The binder, an antibody Fv, covers a patch of the flagellar protein FliL from Dissulfurispira sp. where strands expose isoleucine, phenylalanine and valine beside a lysine and a glutamine. A glycine-rich loop and part of a helix border the patch.

Target: MQLDPFITNIGSGKRFLKFSISIELSTPAMAEKAKAKTGMIRDAIIMLITSKTPDDVSSSEGKQQLKDELVTRLNQILGEDSIKNIYFTDFVMQ

Starting design: VH: QVQLQESGPGLVKPSETLSLTCSISGVSLSSALWSWIRQSPGKGLEWIGYIVVGGSANYNPSLKSRLTISVDTSKNQFSLKITSVTAADTAVYYCASIDFDLSFALAYWGQGTPVTVSS VL: EIVLTQSPATLSVSPGGRASLSCRASQSIGTKLSWYQQKPGQAPRLVIYGDSNRATDISPRFSGSRSGTDFNLTISRMQSGDFAVYFCQQTKSDPWTFGQGTKLEIK

Structure prediction before any mutation:
Amino acid sequence: MQLDPFITNIGSGKRFLKFSISIELSTPAMAEKAKAKTGMIRDAIIMLITSKTPDDVSSSEGKQQLKDELVTRLNQILGEDSIKNIYFTDFVMQ
Amino acid sequence: QVQLQESGPGLVKPSETLSLTCSISGVSLSSALWSWIRQSPGKGLEWIGYIVVGGSANYNPSLKSRLTISVDTSKNQFSLKITSVTAADTAVYYCASIDFDLSFALAYWGQGTPVTVSS
Amino acid sequence: EIVLTQSPATLSVSPGGRASLSCRASQSIGTKLSWYQQKPGQAPRLVIYGDSNRATDISPRFSGSRSGTDFNLTISRMQSGDFAVYFCQQTKSDPWTFGQGTKLEIK
Repeated sequence: MQLDPFITNIGSGKRFLKFSISIELSTPAMAEKAKAKTGMIRDAIIMLITSKTPDDVSSSEGKQQLKDELVTRLNQILGEDSIKNIYFTDFVMQ
Repeated sequence: QVQLQESGPGLVKPSETLSLTCSISGVSLSSALWSWIRQSPGKGLEWIGYIVVGGSANYNPSLKSRLTISVDTSKNQFSLKITSVTAADTAVYYCASIDFDLSFALAYWGQGTPVTVSS
Repeated sequence: EIVLTQSPATLSVSPGGRASLSCRASQSIGTKLSWYQQKPGQAPRLVIYGDSNRATDISPRFSGSRSGTDFNLTISRMQSGDFAVYFCQQTKSDPWTFGQGTKLEIK
């Protein structure tokens, strides 16, 4: 499930992050539920990303930590075990 | 297709607050940056500021002390307030989307709304 | 603040002709310059971004270029719809600024 792109500030300053997320659902049956909650999913993603600093997301390790946190948070929204994984299909900082 | 529409009073008295809203359709607010621009015969095109969802506003320093730009994601709108207006604030006001991939160019514009500051 | 100086203020060109509009930045802005077209009673419309890239649905007759801090917009084979006011804008440094415009009118 590919989400529309995001752009937001990161950290406390003038840095911008543009990114795209693909969600791997545990079963195809979850697709309707996830699409119905796209607004809540997008809000949760924005809230988590804006709590991070540029350093938190600059490394492979930082991005993996971010993915793990997103999976946890989205499973709280959709129900446990709904999200298998997420992928950053675009990730640009300026 | 992305559409922007400005709304608000066309006449504002000096020393009062100018308040405008931009309604957006065809795209989520979180997918772009959003800007206010104004145009007057005396000053031409002037960038007022921009905002991004989840971030803070960035204002033109010459107006900063009088400006507030805010978002309402539930209505897919963003707004402008300018306090203590004078005749110098008389202009056509535009809202526009800023596109990250287009070198932060103003990709989509509203049609503009004229605002006159007059006693 | 970065000042963008456009020249000429007014340019007269016959239909089918070629127009060249100049925008000079007061300091380096890299490629962070865009061009807008504005017809009477309308909002500006993005024509060129990143100094040389055409916006969506803009004719290949429009071309942007840069030499240092000097930027040009060239319009070949001028059509009636191309006669308008053109503005440049920089997005390198806050505050973002516009040039004063070049009016492109029929000769």

Every structure here is predicted, and every outcome is inferred from those predictions, with nothing measured. Numbering is sequential along each chain; binder residues are marked heavy or light, and all others belong to FliL.

At the start, heavy Leu33, Tyr50, Phe100 and Phe104 gather around target Phe16, while heavy Asp101 and light Asp94 form salt bridges with target Lys18 and Lys14, respectively. Each round is built on and compared with the working design, the best so far.

## Round 1: heavy 53

Provided isoleucine is present in place of heavy Val53, the binder's hold is predicted to loosen. The valine, in CDR-H2, hydrogen-bonds through its backbone to target Thr8. The variant cannot be placed reliably, so the cost of one extra carbon is unexplained. Valine stays.

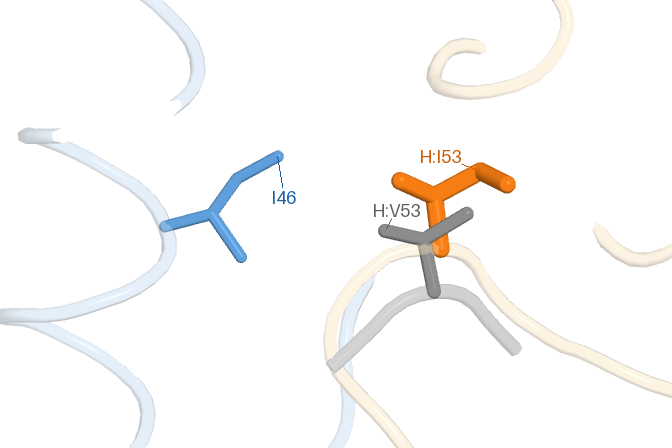
Isoleucine (orange) in place of heavy Val53 (gray), with target Ile46 (blue). These views use one predicted model apiece and draw its polar contacts as dashes; the description keeps to bonds found in a majority of the models.

## Round 2: heavy 30 and 53

Given aspartate in place of heavy Ser30 and leucine in place of heavy Val53, predicted binding drops. The serine, in CDR-H1, hydrogen-bonds to target Arg42 and the Ile7 backbone and rests against Ile46. Aspartate could in principle pair with the arginine, but the model is too uncertain to show this. Neither replacement is kept.

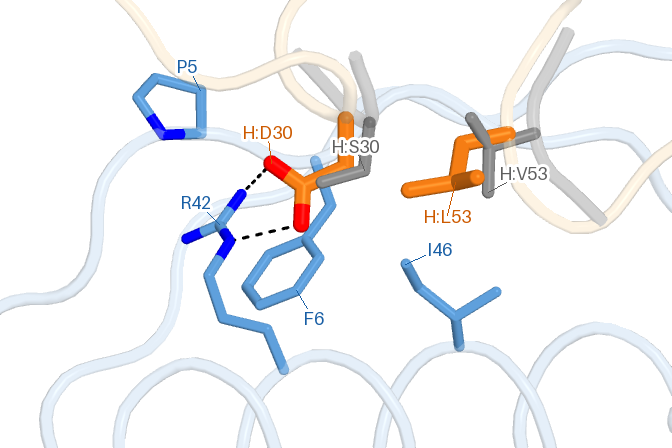
Aspartate and leucine at heavy 30 and 53, with target Pro5, Phe6, Arg42 and Ile46.

## Round 3: heavy 50, 100 and 104

With tryptophan in place of heavy Tyr50, isoleucine in place of heavy Phe100 and methionine in place of heavy Phe104, the binder is expected to bind far less tightly. All three original rings touch target Phe16, and heavy Phe100, in CDR-H3, also reaches target Ile7, Lys18, Val92 and Gln94. Reshaping this cluster probably spoils its fit, though no dependable structure emerges. All three are discarded.

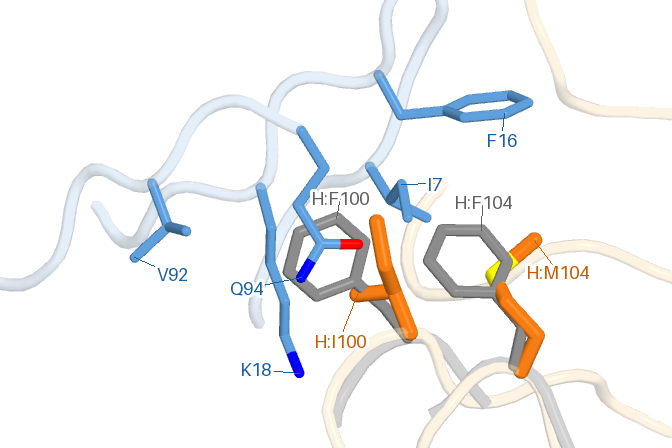
Isoleucine and methionine at heavy 100 and 104, with target Ile7, Phe16, Lys18, Val92 and Gln94.

## Round 4: heavy 30

With tryptophan in place of heavy Ser30, computed affinity rises. The serine's hydrogen bonds give way to a broad ring lying against target Asp4 and Arg42. Heavy Ser31 loses its hydrogen bonds too, but heavy Phe100 gains contact with target Leu17 and a backbone hydrogen bond to target Gln94. The benefit may therefore come partly from a resettled interface. Tryptophan enters the working design.

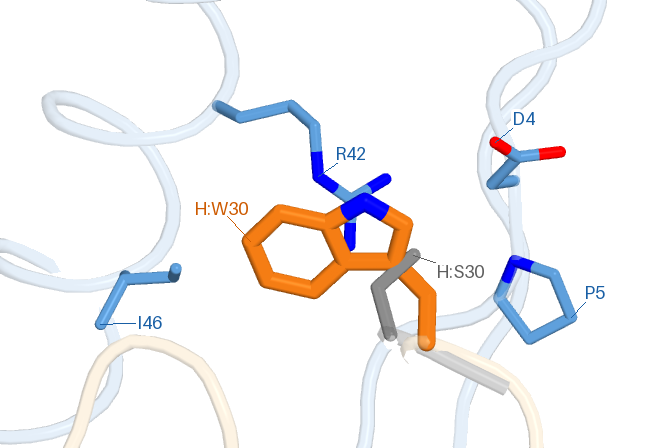
Tryptophan in place of heavy Ser30, the old binder laid onto the new pose, with target Asp4, Pro5, Arg42 and Ile46.

## Round 5: heavy 56

Carrying tyrosine in place of heavy Ser56, the modelled complex appears less stable. This CDR-H2 serine only grazes target Asn9, whereas tyrosine lies against Asn9 and Gly13 and makes a backbone hydrogen bond to Asn9. However, heavy Asp101 loses its packing against target Lys18, which may offset the gain. Serine stays.

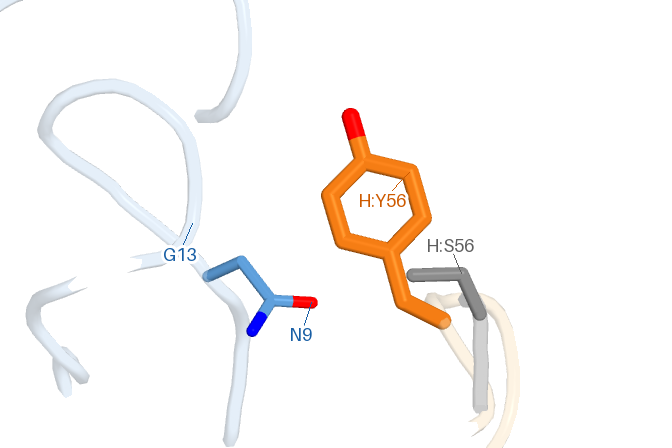
Tyrosine in place of heavy Ser56, with target Asn9 and Gly13.

## Round 6: heavy 30

Relative to the working design, arginine in place of heavy Trp30 weakens the predicted association. Ring contacts with target Asp4 and Arg42 are exchanged for a positive charge near Arg42, so repulsion and lost packing are both plausible causes. Tryptophan stays.

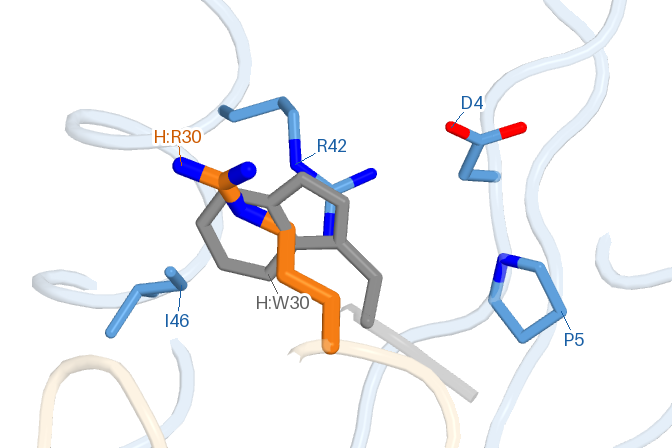
Arginine in place of heavy Trp30, with target Asp4, Pro5, Arg42 and Ile46.

## Round 7: heavy 50 and 53, light 94

Provided valine stands in place of heavy Tyr50, isoleucine in place of heavy Val53 and glutamine in place of light Asp94, the binder's hold is predicted to tighten. The new side chains only brush the target: valine at Phe16, isoleucine at Ile7, and glutamine, in CDR-L3, at Lys14 and Phe16. Heavy Val53 and light Asp94 have no lasting contacts to give up by this stage.

Nearby, heavy Val52 gains packing against target Ile7 and Phe16, and heavy Trp30 trades target Asp4 for Ile46. Removing the bulky tyrosine may let CDR-H2 settle onto the hydrophobic patch, but no replacement can be credited alone. All three are carried forward.

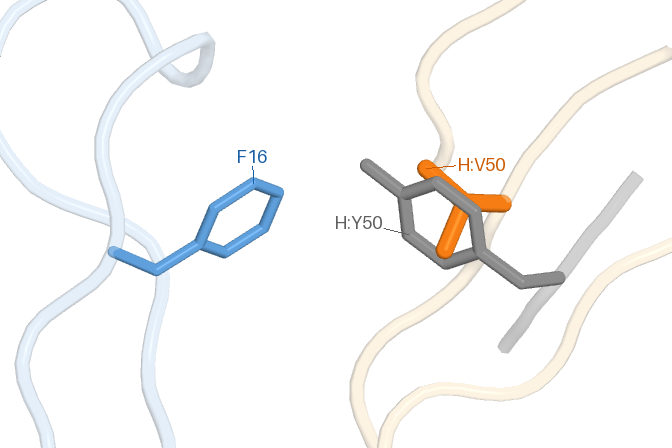
Valine in place of heavy Tyr50, with target Phe16.

## Round 8: heavy 56 and 100

Given tryptophan in place of heavy Ser56 and glutamate in place of heavy Phe100, predicted binding drops sharply. Tryptophan lies against target Asn9 and Gly13. Glutamate forms a salt bridge with target Lys18 but gives up the ring's contacts with Phe16, Leu17, Val92 and Gln94. A charge pair seems poor compensation for uncovering so much nonpolar surface. Neither is kept.

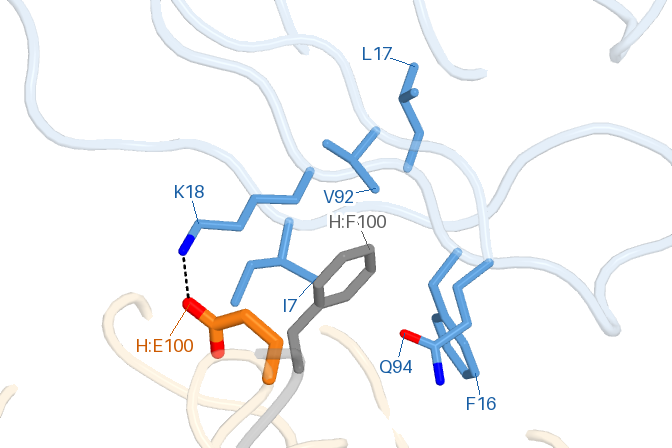
Glutamate in place of heavy Phe100, with target Ile7, Phe16, Leu17, Lys18, Val92 and Gln94.

## Round 9: heavy 52, 100 and 101

With isoleucine in place of both heavy Val52 and heavy Phe100, and glutamate in place of heavy Asp101, the binder is expected to bind much less tightly. Glutamate preserves the salt bridge to target Lys18, but heavy Ile100 reaches only target Phe16 and Gln94. Heavy Ile52 loses target Thr8, and heavy Ser56 loses its hydrogen bonds to target Asn9. Conserving hydrophobicity and charge apparently does not conserve fit, and the set is dropped.

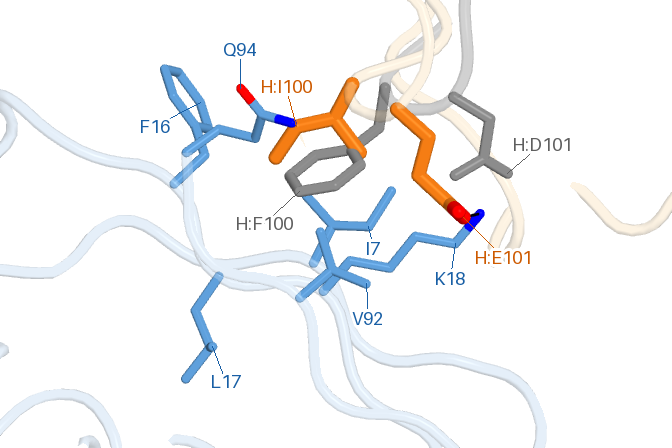
Isoleucine and glutamate at heavy 100 and 101, with target Phe16, Lys18, Val92 and Gln94.

## Round 10: heavy 58 and 100

With serine in place of heavy Asn58 and arginine in place of heavy Phe100, computed affinity falls steeply. The asparagine hydrogen-bonds to the backbone of target Gly13, while the phenylalanine spans the strands. A flexible, charged arginine probably substitutes badly for that ring, though the variant's placement is uncertain. The working design stands.

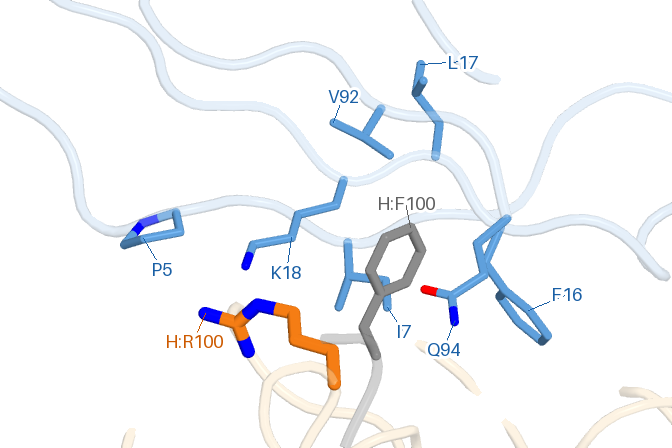
Arginine in place of heavy Phe100, with target Ile7, Phe16, Lys18 and Val92.

## Round 11: heavy 30 and 56

Carrying serine in place of heavy Trp30 and tyrosine in place of heavy Ser56, the modelled complex appears more stable. The restored serine gives up packing against target Ile46 and only skims Pro5, Ile7 and Arg42. Tyrosine keeps the backbone hydrogen bond to target Asn9, lies against Asn9 and Ser12, and hydrogen-bonds to the Gly11 backbone, although heavy Asn58 loses its bond to target Gly13.

The same tyrosine is unfavorable in round 5, where it meets the loop differently, so its value seems to depend on the surrounding residues. Both replacements are carried forward.

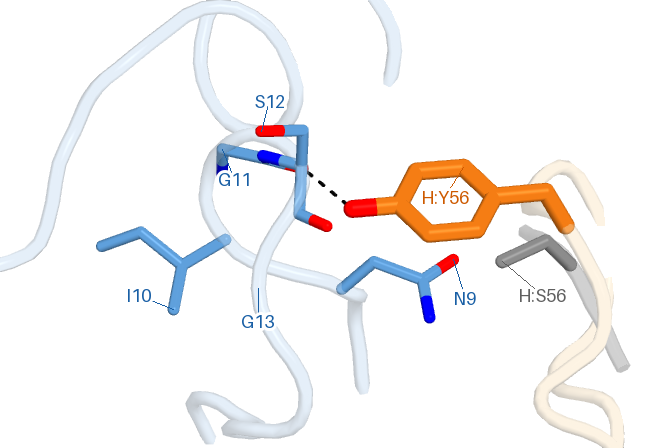
Tyrosine in place of heavy Ser56, with target Asn9 through Gly13.

## Round 12: heavy 100

Relative to the working design, isoleucine in place of heavy Phe100 greatly weakens the predicted association. Broad packing shrinks to glancing contact with target Ile7, Phe16, Lys18 and Gln94, and the backbone hydrogen bond disappears. This round isolates the position and suggests that hydrophobicity is insufficient without the ring's reach and flat shape. Phenylalanine stays.

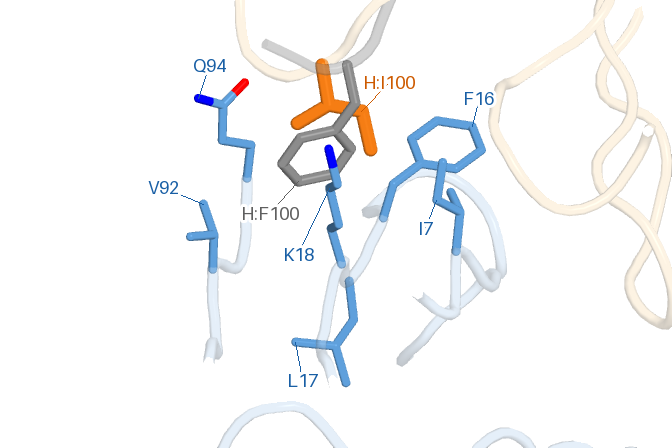
Isoleucine in place of heavy Phe100, with target Ile7, Phe16, Leu17, Lys18, Val92 and Gln94.

## Round 13: heavy 31, 100 and 104

Provided asparagine stands in place of heavy Ser31, arginine in place of heavy Phe100 and tyrosine in place of heavy Phe104, the binder's hold is predicted to loosen greatly. The serine hardly meets target Ile7, whereas both rings press against target Phe16 and Gln94. Losing heavy Phe100 is the likeliest cause, but no trustworthy structure confirms it. None is kept.

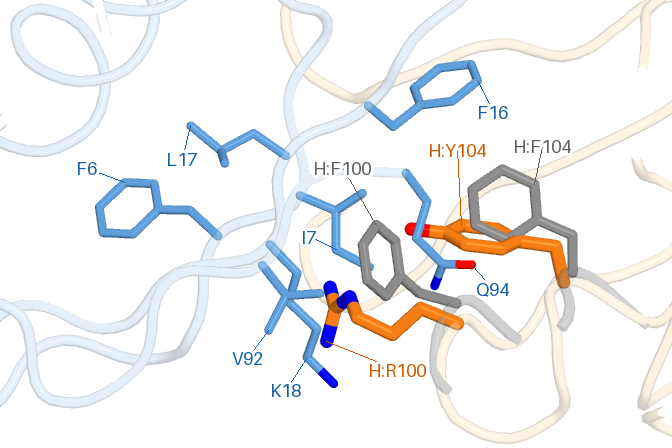
Arginine and tyrosine at heavy 100 and 104, laid onto the earlier design's pose, with target Ile7, Phe16, Lys18 and Gln94.

## Round 14: heavy 104, light 32

Given valine in place of heavy Phe104 and glycine in place of light Lys32, predicted binding drops sharply. Valine still touches target Gln94 but no longer reaches Phe16, and glycine removes CDR-L1's hydrogen bond to target Gln94. Either loss could matter, and both original residues stay.

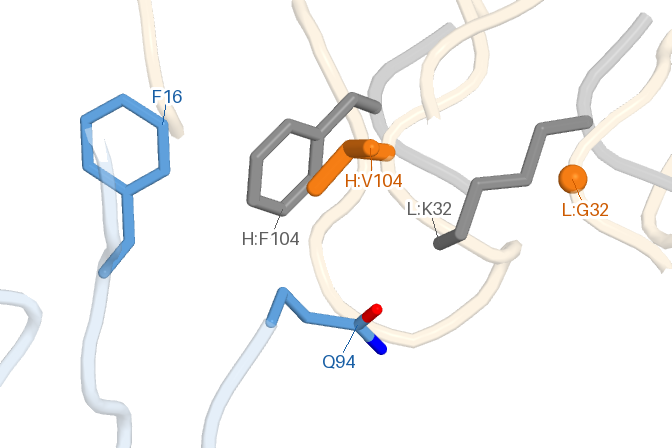
Valine at heavy 104 and glycine at light 32, with target Phe16 and Gln94.

## Round 15: heavy 33

With valine in place of heavy Leu33, the binder is expected to bind less tightly. This CDR-H1 leucine bridges target Ile7 and Phe16, while valine, apparently too short, touches only Phe16. Heavy Val52 and Asp101 also lose packing against target Phe16 and Lys18, respectively. Leucine stays.

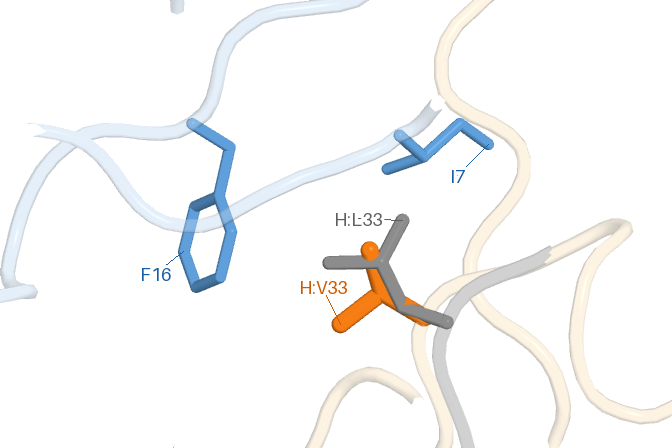
Valine in place of heavy Leu33, with target Ile7 and Phe16.

## What FliL wants from a binder

The best design comes from round 11 and is predicted to bind far better than the start. It differs by heavy Val50, Ile53 and Tyr56 and light Gln94.

Final design: VH: QVQLQESGPGLVKPSETLSLTCSISGVSLSSALWSWIRQSPGKGLEWIGVIVIGGYANYNPSLKSRLTISVDTSKNQFSLKITSVTAADTAVYYCASIDFDLSFALAYWGQGTPVTVSS VL: EIVLTQSPATLSVSPGGRASLSCRASQSIGTKLSWYQQKPGQAPRLVIYGDSNRATDISPRFSGSRSGTDFNLTISRMQSGDFAVYFCQQTKSQPWTFGQGTKLEIK

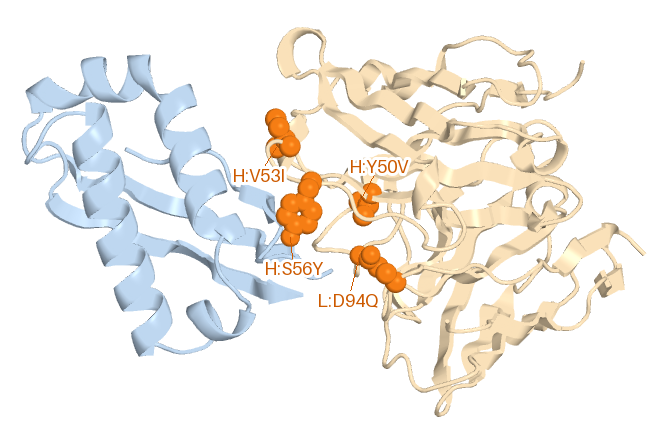
The final complex, with the target pale blue, the binder pale orange and side chains that differ from the start as orange spheres.

Above all, the predictions favor phenylalanine at heavy 100, spread across target Ile7, Phe16, Leu17, Lys18, Val92 and Gln94. They favor enclosing target Phe16 with aliphatic heavy Leu33 and Val52 and aromatic heavy Phe104 and light Trp96. Around this core, heavy Asp101 pairs with target Lys18, light Lys32 hydrogen-bonds to target Gln94, and light Gln94 bonds to the backbone of target Lys14. Tyrosine at heavy 56, against the glycine-rich loop, is favored only in combination, as are the other retained replacements.

The predictions argue against charged or branched side chains at heavy 100, shortening heavy 33, trimming heavy 104 and light 32 together, and placing a positive charge at heavy 30 beside target Arg42.